Client: A tyrosine on one of the target's loops has binder side chains gathered around it. The target is RNA 2',3'-cyclic phosphodiesterase: MRAFFAVELPDALAPAVAEVQAAFGDAEGVRLTDPAQAHCTLQFLGEVDAAGNRDDGGDGNGDADGDSNGGGNAGTDGDDRDAPTLDAVVAAGERAVERAAVEPFECAVAGLGVFPNPEYISVVWAGFEAGGEQLTALNEALTAETAPLGVEPDSHAFTPHVTLARVDDARGADAVRPVVSERHPEIGRFTVEAVELVESTLTSAGAVHETVASFPLG

The starting binder, our first reference, is: GRKEELERVREEVRRELERLHREYLGEEADRKELKFMLFDQEEMNPAGEIKEEEPNPPAYRLMVKVDGEYFFLKGDNAEELLEEIREMFREDFA

Predicted starting complex, target first:
Amino acid sequence: MRAFFAVELPDALAPAVAEVQAAFGDAEGVRLTDPAQAHCTLQFLGEVDAAGNRDDGGDGNGDADGDSNGGGNAGTDGDDRDAPTLDAVVAAGERAVERAAVEPFECAVAGLGVFPNPEYISVVWAGFEAGGEQLTALNEALTAETAPLGVEPDSHAFTPHVTLARVDDARGADAVRPVVSERHPEIGRFTVEAVELVESTLTSAGAVHETVASFPLG
Amino acid sequence: GRKEELERVREEVRRELERLHREYLGEEADRKELKFMLFDQEEMNPAGEIKEEEPNPPAYRLMVKVDGEYFFLKGDNAEELLEEIREMFREDFA
């Protein structure tokens, strides 16, 4: 399954997120995120092995069944099968929250930014005017606790953000660039009380998020 | 490694862009801006944003700016990027 650690915005802020997204209009090349799924990603994990996925692709527990006539097609057991198990990821999340020692804290979501930069806009996001230090501490703890599981650290400095839209081409970028440069929306405040482990499933209607585990702060 | 390969591709893209810019704009090339930015998957993917949305993202993304106009291109290797650049010039500057 595909998963990430995140802080979720409360449903009460969804209307404010949608109002900001409306400023981008129906521009070609702009895909809005679902405001009901608004979140701040702390760490993207990619593929996580749910219980039972490894049983079919196993090499007999690493026992050299040595003389096996196992054809090279006994499953293509490439490196993508080295994904961490869900149980290991959950345990790492528990250790990360304990390591960070962050108490429940307030966030203030406001302002706009882009990735990677204003000349090449791929992502439009809302920023944090409060709570960014605590979000960064959580990112650092999660990175440290998942590294032994083979999760590669992000090469970028962590920037706390809430994704509002993705931009596919230069037309989309031209449409959003004035909004980003001219506006400073105030989306709202909320208290972070837990880190969530979220599964992302791509459907014909877009990505659907489902919480798999929750890690209370404090 | 990855950084050395990225710089190698960036140099190839630079040379082809400069060649085509002069070829299609002639003497005006000296006064019309040419700028580009090349990103590999790691540089484009802060916090997993791209991997979350695309199962098979391109290896490279390229922004080209010519005389104030932006072009977004992509490819899996230098050869594909160079062909995309050539097509861009043929379509928009011929």

Consultant: That tyrosine is target Y120, met by the binder's strands and a long loop that also reaches target R31 and R166. All structures and binding effects here are calculated, and only experiments could confirm them.

Client: The first variant makes the loop edits E43->D, E49->Q and E53->K. E43 has a backbone hydrogen bond to target H156, E49 bonds to target H161, T163 and R166, and E53 pairs with both arginines.

Consultant: Predicted binding is far weaker, with no reliable pose. Removing acids and adding lysine beside arginines probably spoils the charge match, though no edit is isolated.

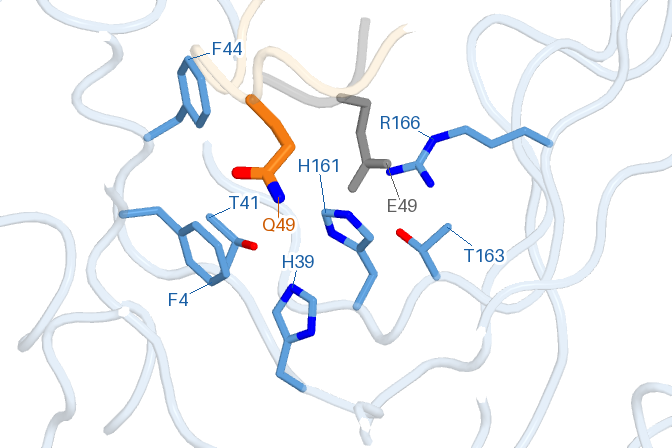
E49->Q overlaid on the reference pose near target H161, T163 and R166, with the old side chain gray, the new orange and target residues blue. In every panel, a dashed line is a polar contact in that particular model; some don't hold up in repeat predictions, and the text doesn't count them.

Client: What about E53->D alone, shortening the acid that pairs with target R31 and R166?

Consultant: Predicted affinity is higher, making this the reference. Aspartate keeps the same salt bridges and packing, so the contacts leave the gain unexplained.

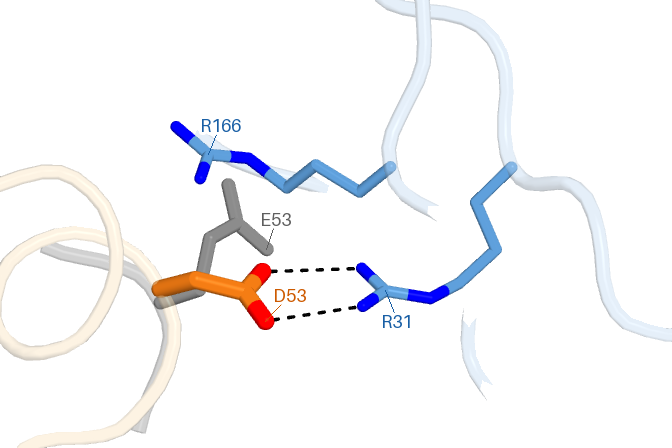
E53->D beside target R31 and R166.

Client: Take E49->Y, E52->R and F72->M. Both glutamates form salt bridges to target R166, while F72, on the third strand, lies against target Y120, D169, A170 and A173.

Consultant: The calculation strongly disfavors this and cannot place the binder with confidence. Crowding at 49 or repulsion between arginines could be responsible.

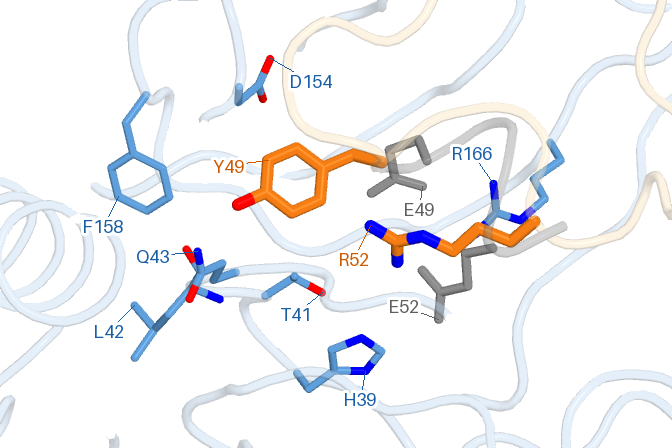
E49->Y and E52->R overlaid on the reference pose near target H39, T41, F158 and R166.

Client: And F39->W with P46->K? First-strand F39 touches target P116 and Y120, and loop residue P46 touches target F115 and H156.

Consultant: Predicted affinity is much lower, and no dependable pose emerges. Tryptophan may be too bulky, or the loop may need proline's rigidity.

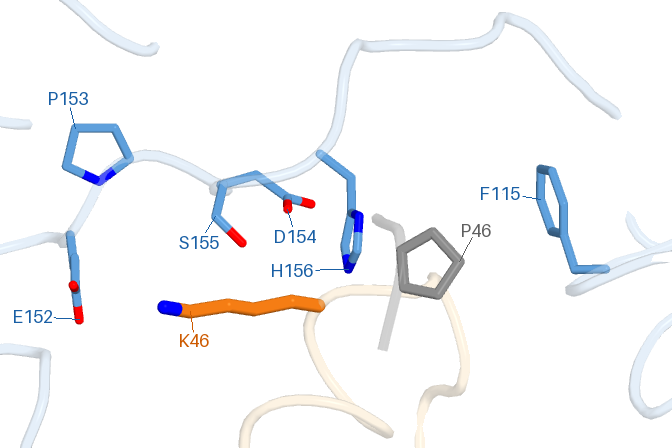
P46->K near target F115, D154 and H156.

Client: Suppose we pair R61->A with F72->M. R61, on the second strand, rests on target Y120, as does F72.

Consultant: Predicted binding is weaker. Both replacements still touch Y120, but M72 misses target A173, and binder K35 loses its salt bridge to target E119. The smaller side chains plausibly support this patch less well.

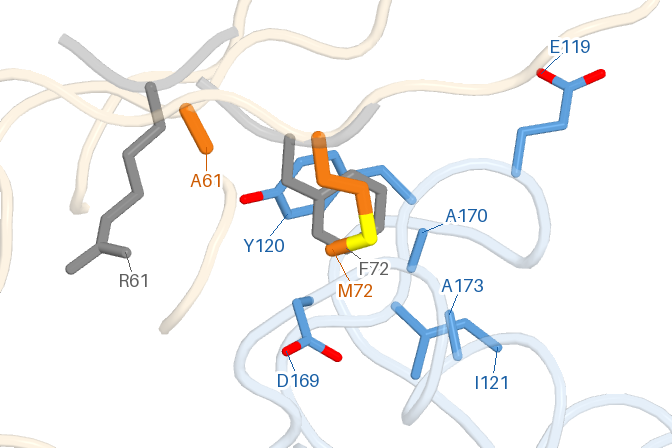
F72->M and R61->A near target Y120, D169, A170 and A173.

Client: How does N45->L fare? This loop asparagine only grazes target D154 and H156.

Consultant: Predicted affinity is essentially unchanged, so the reference stays. Leucine reaches target F115, S122 and V123, but binder E42 loses target S155 and binder P46 leaves target H156, perhaps cancelling the benefit.

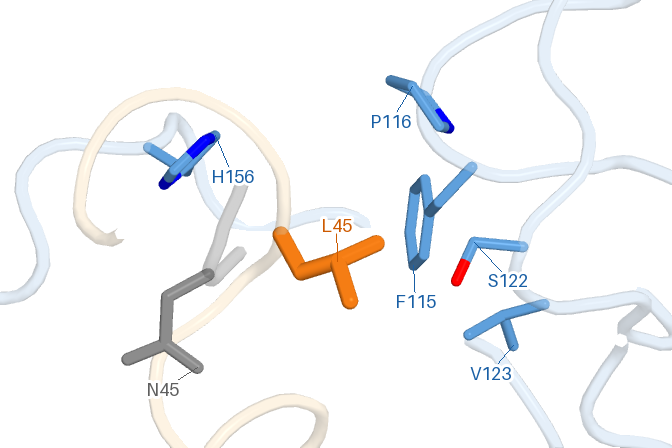
N45->L near target F115, S122, V123 and H156.

Client: Now combine N45->L with K51->D and F72->Y. Loop residue K51 touches target F44 and bonds through its backbone to target R2; F72 covers target Y120 and A173.

Consultant: The calculation favors this variant, which becomes the reference. L45 meets target F115 and V123, and D51 pairs with target R31, despite nearby target D168. Y72 keeps the ring's packing and adds hydrogen bonds to target R177 and the backbone of target E119 and I121. Since leucine alone is neutral, the new charge or hydroxyl probably contributes.

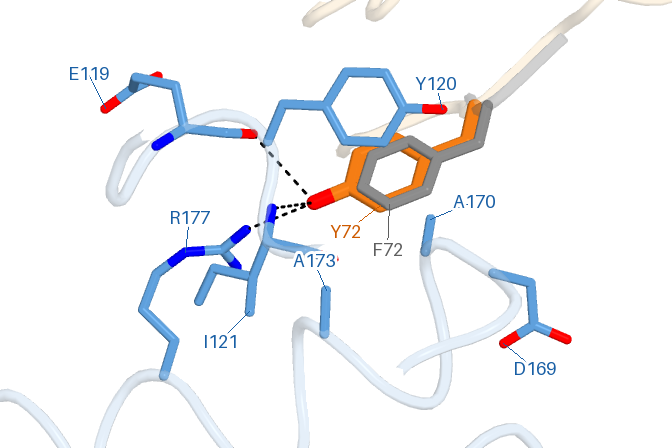
F72->Y among target E119, Y120, I121 and R177.

Client: What of P46->I, E49->Q and F71->I? P46 sits against target F115 and H156, E49 bonds to target H161, T163 and R166, and third-strand F71 just brushes target A170.

Consultant: Much weaker binding is predicted, without a trustworthy pose. Replacing proline may disturb the loop, but the glutamine also appears in an earlier disfavored variant, so the cause stays uncertain.

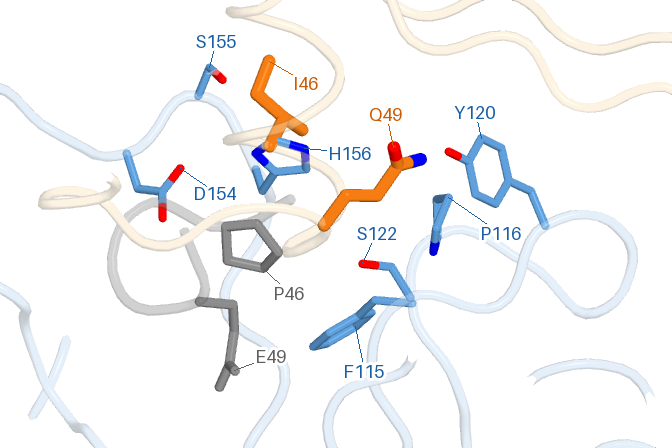
E49->Q and P46->I overlaid on the reference pose near target F115, D154 and H156.

Client: Consider M37->K, G48->Y and M63->V. First-strand M37 touches target N117 and E119, loop residue G48 skims target F44, and second-strand M63 touches target E119 and Y120.

Consultant: This is heavily disfavored by the calculation. Y48 finds target D154, F158 and H161, but K37 and V63 lack contact with E119, and binder K35 and K65 lose their salt bridges to it. Those losses seem to outweigh the tyrosine's additions.

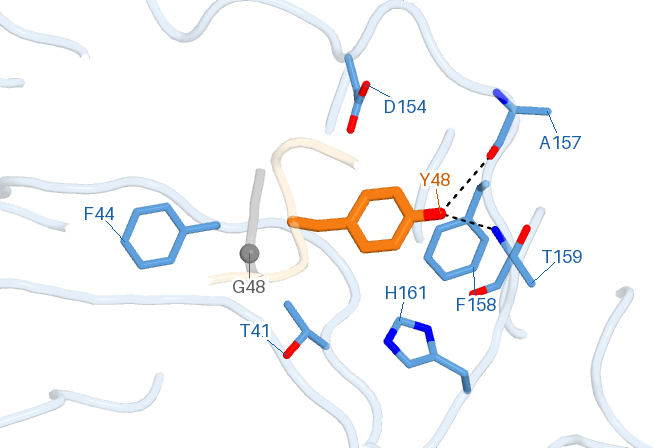
G48->Y near target D154, F158 and H161.

Client: Then E49->D, E52->N and F71->Y? E49 bonds to target H161, T163 and R166, whereas E52 barely reaches target R2 and S200, and F71 hardly meets the target.

Consultant: Predicted binding holds about level, and the reference stands. D49 keeps its hydrogen bonds without the salt bridge to R166, N52 bonds to R2, and Y71 stays peripheral. That salt bridge may be dispensable.

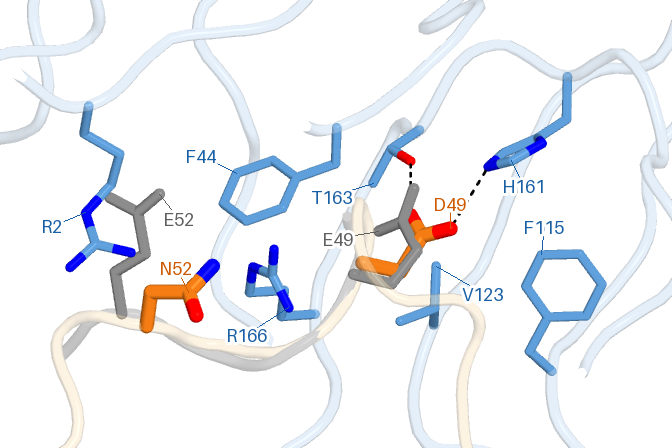
E49->D and E52->N near target R2, H161, T163 and R166.

Client: What happens with E49->A and D53->E? E49 has those same polar partners, and D53 now pairs only with target R31.

Consultant: Stronger binding is predicted, and both edits join the reference. A49 keeps contact with target F115 and a backbone bond to target R166, which gains a backbone bond from binder I50 and a salt bridge from binder D51. E53 holds R31 and reaches target L202, G206 and A207. A small residue at 49 may let the loop settle differently, though the edits are not separated.

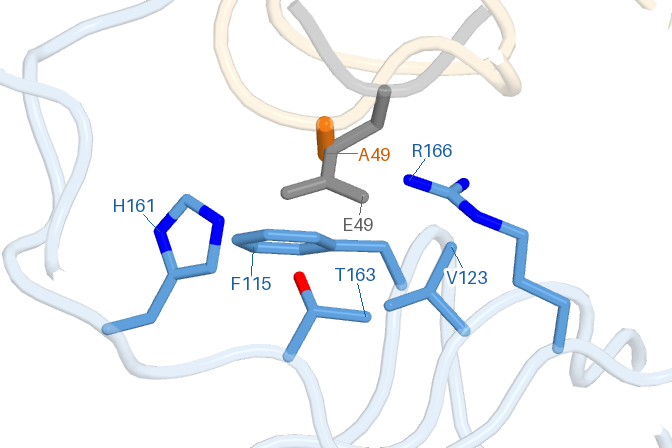
E49->A near target F115, H161, T163 and R166.

Client: And E53->T, replacing the glutamate that contacts target R31, L202, G206 and A207?

Consultant: Predicted affinity hardly moves, so E53 stays. Threonine touches only L202, suggesting that this acid is optional once binder D51 engages the arginines.

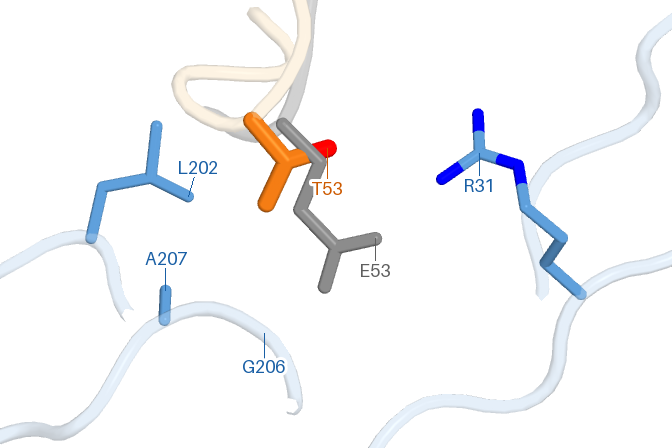
E53->T near target R31, L202, G206 and A207.

Client: How about M63->I by itself? The methionine lies against target E119 and Y120.

Consultant: Predicted affinity is far lower. Isoleucine keeps Y120 but misses E119, binder K35 loses its salt bridge there, and binder M37 leaves target N117. As with valine, a side chain branched near the backbone probably lacks methionine's flexible reach.

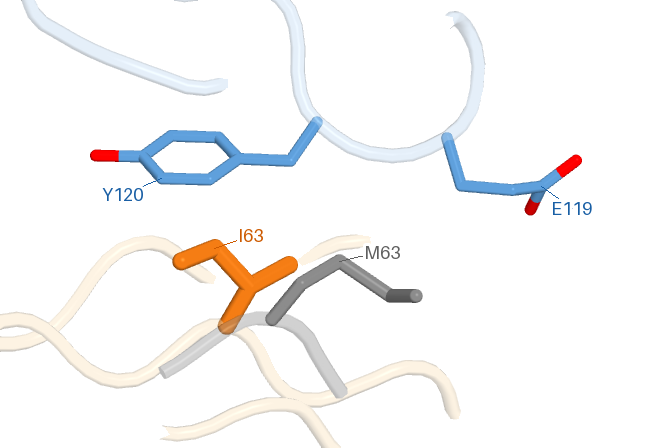
M63->I beside target E119 and Y120.

Client: Take A47->Y, I50->E and F71->L. In the loop, A47 contacts target D154, and I50 touches target F44 and bonds through its backbone to target R166; F71 is marginal.

Consultant: The calculation disfavors them. Y47 meets target F115 and P116, and E50 bonds to target H39 and T41, but binder L45 and P46 both leave F115. The larger residue at 47 may displace its neighbors.

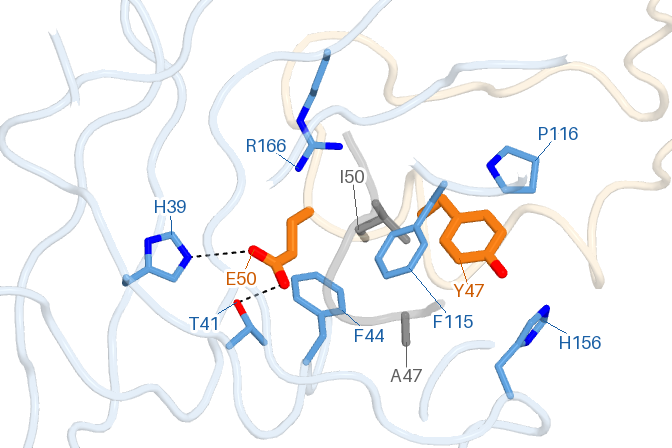
I50->E and A47->Y near target H39, T41, F115 and P116.

Client: What does E52->K do? E52 currently hydrogen-bonds to target S200 and H209.

Consultant: It makes little difference to predicted binding and is not kept. Lysine lies against target F4 and F44, close to the like-charged target R166. New packing may offset the repulsion and lost bonds.

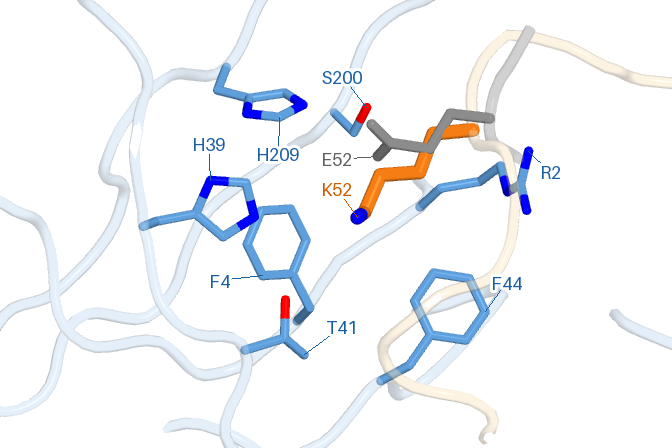
E52->K near target F4, F44, S200 and H209.

Client: And M37->Q with L45->A? M37 touches target N117 and E119, and L45 touches target F115 and V123.

Consultant: Lower affinity is predicted. Q37 bonds to N117 but leaves E119, A45 misses V123, and binder D51 loses target R31. Reduced nonpolar packing at either position could explain it.

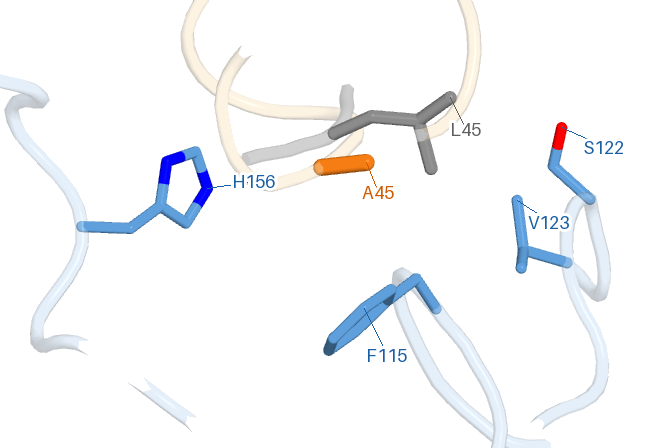
L45->A near target F115, V123 and H156.

Client: What about M44->F with L45->Y? Binder loop residue M44 rests on target P116 and Y120, and L45 on target F115 and V123.

Consultant: Predicted binding is about the same, leaving the reference in place. Both rings keep those contacts, and binder F44 adds target S122. There appears to be room for aromatics, without a clear benefit.

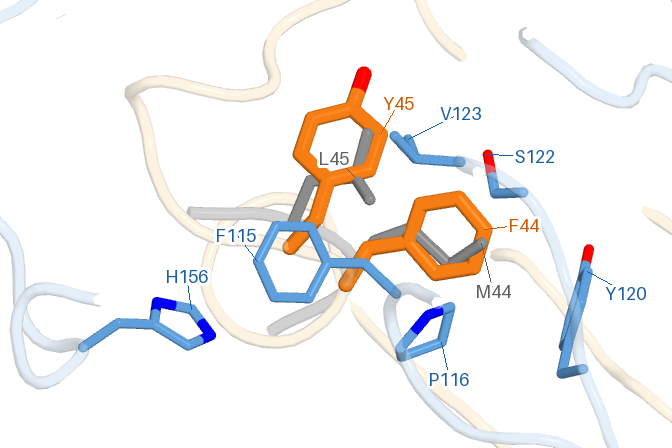
L45->Y and M44->F near target F115, P116, Y120 and V123.

Client: Which design is best overall?

Consultant: The one carrying N45->L, E49->A, K51->D and F72->Y, with glutamate restored at 53. Its predicted binding is far stronger than the starting binder's, and its modelled interface is confident: GRKEELERVREEVRRELERLHREYLGEEADRKELKFMLFDQEEMLPAGAIDEEEPNPPAYRLMVKVDGEYFYLKGDNAEELLEEIREMFREDFA

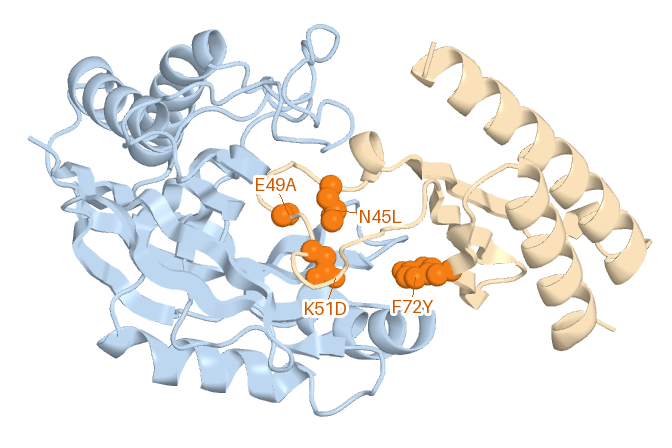
The final complex, with the target pale blue, the binder pale orange and side chains that differ from the start as orange spheres.

Client: So what does this target want from a binder?

Consultant: The predictions favor close packing around target E119 and Y120: flexible methionines at binder 37 and 63, lysines at 35 and 65 for salt bridges, and tyrosine at 72 for packing and hydrogen bonds. In the binder loop, they favor a sizeable hydrophobic residue at 45 and proline at 46 against target F115, small residues at 47 and 49, and an acid at 51 facing target R31 and R166. Positions 52 and 53 tolerate some change.

The clearest thing to avoid is branching near the backbone at 63. Replacing P46 or removing several loop acids together also looks risky, though that evidence comes from combined edits. Extra loop contacts are not favored when they cost existing ones at target E119 or F115.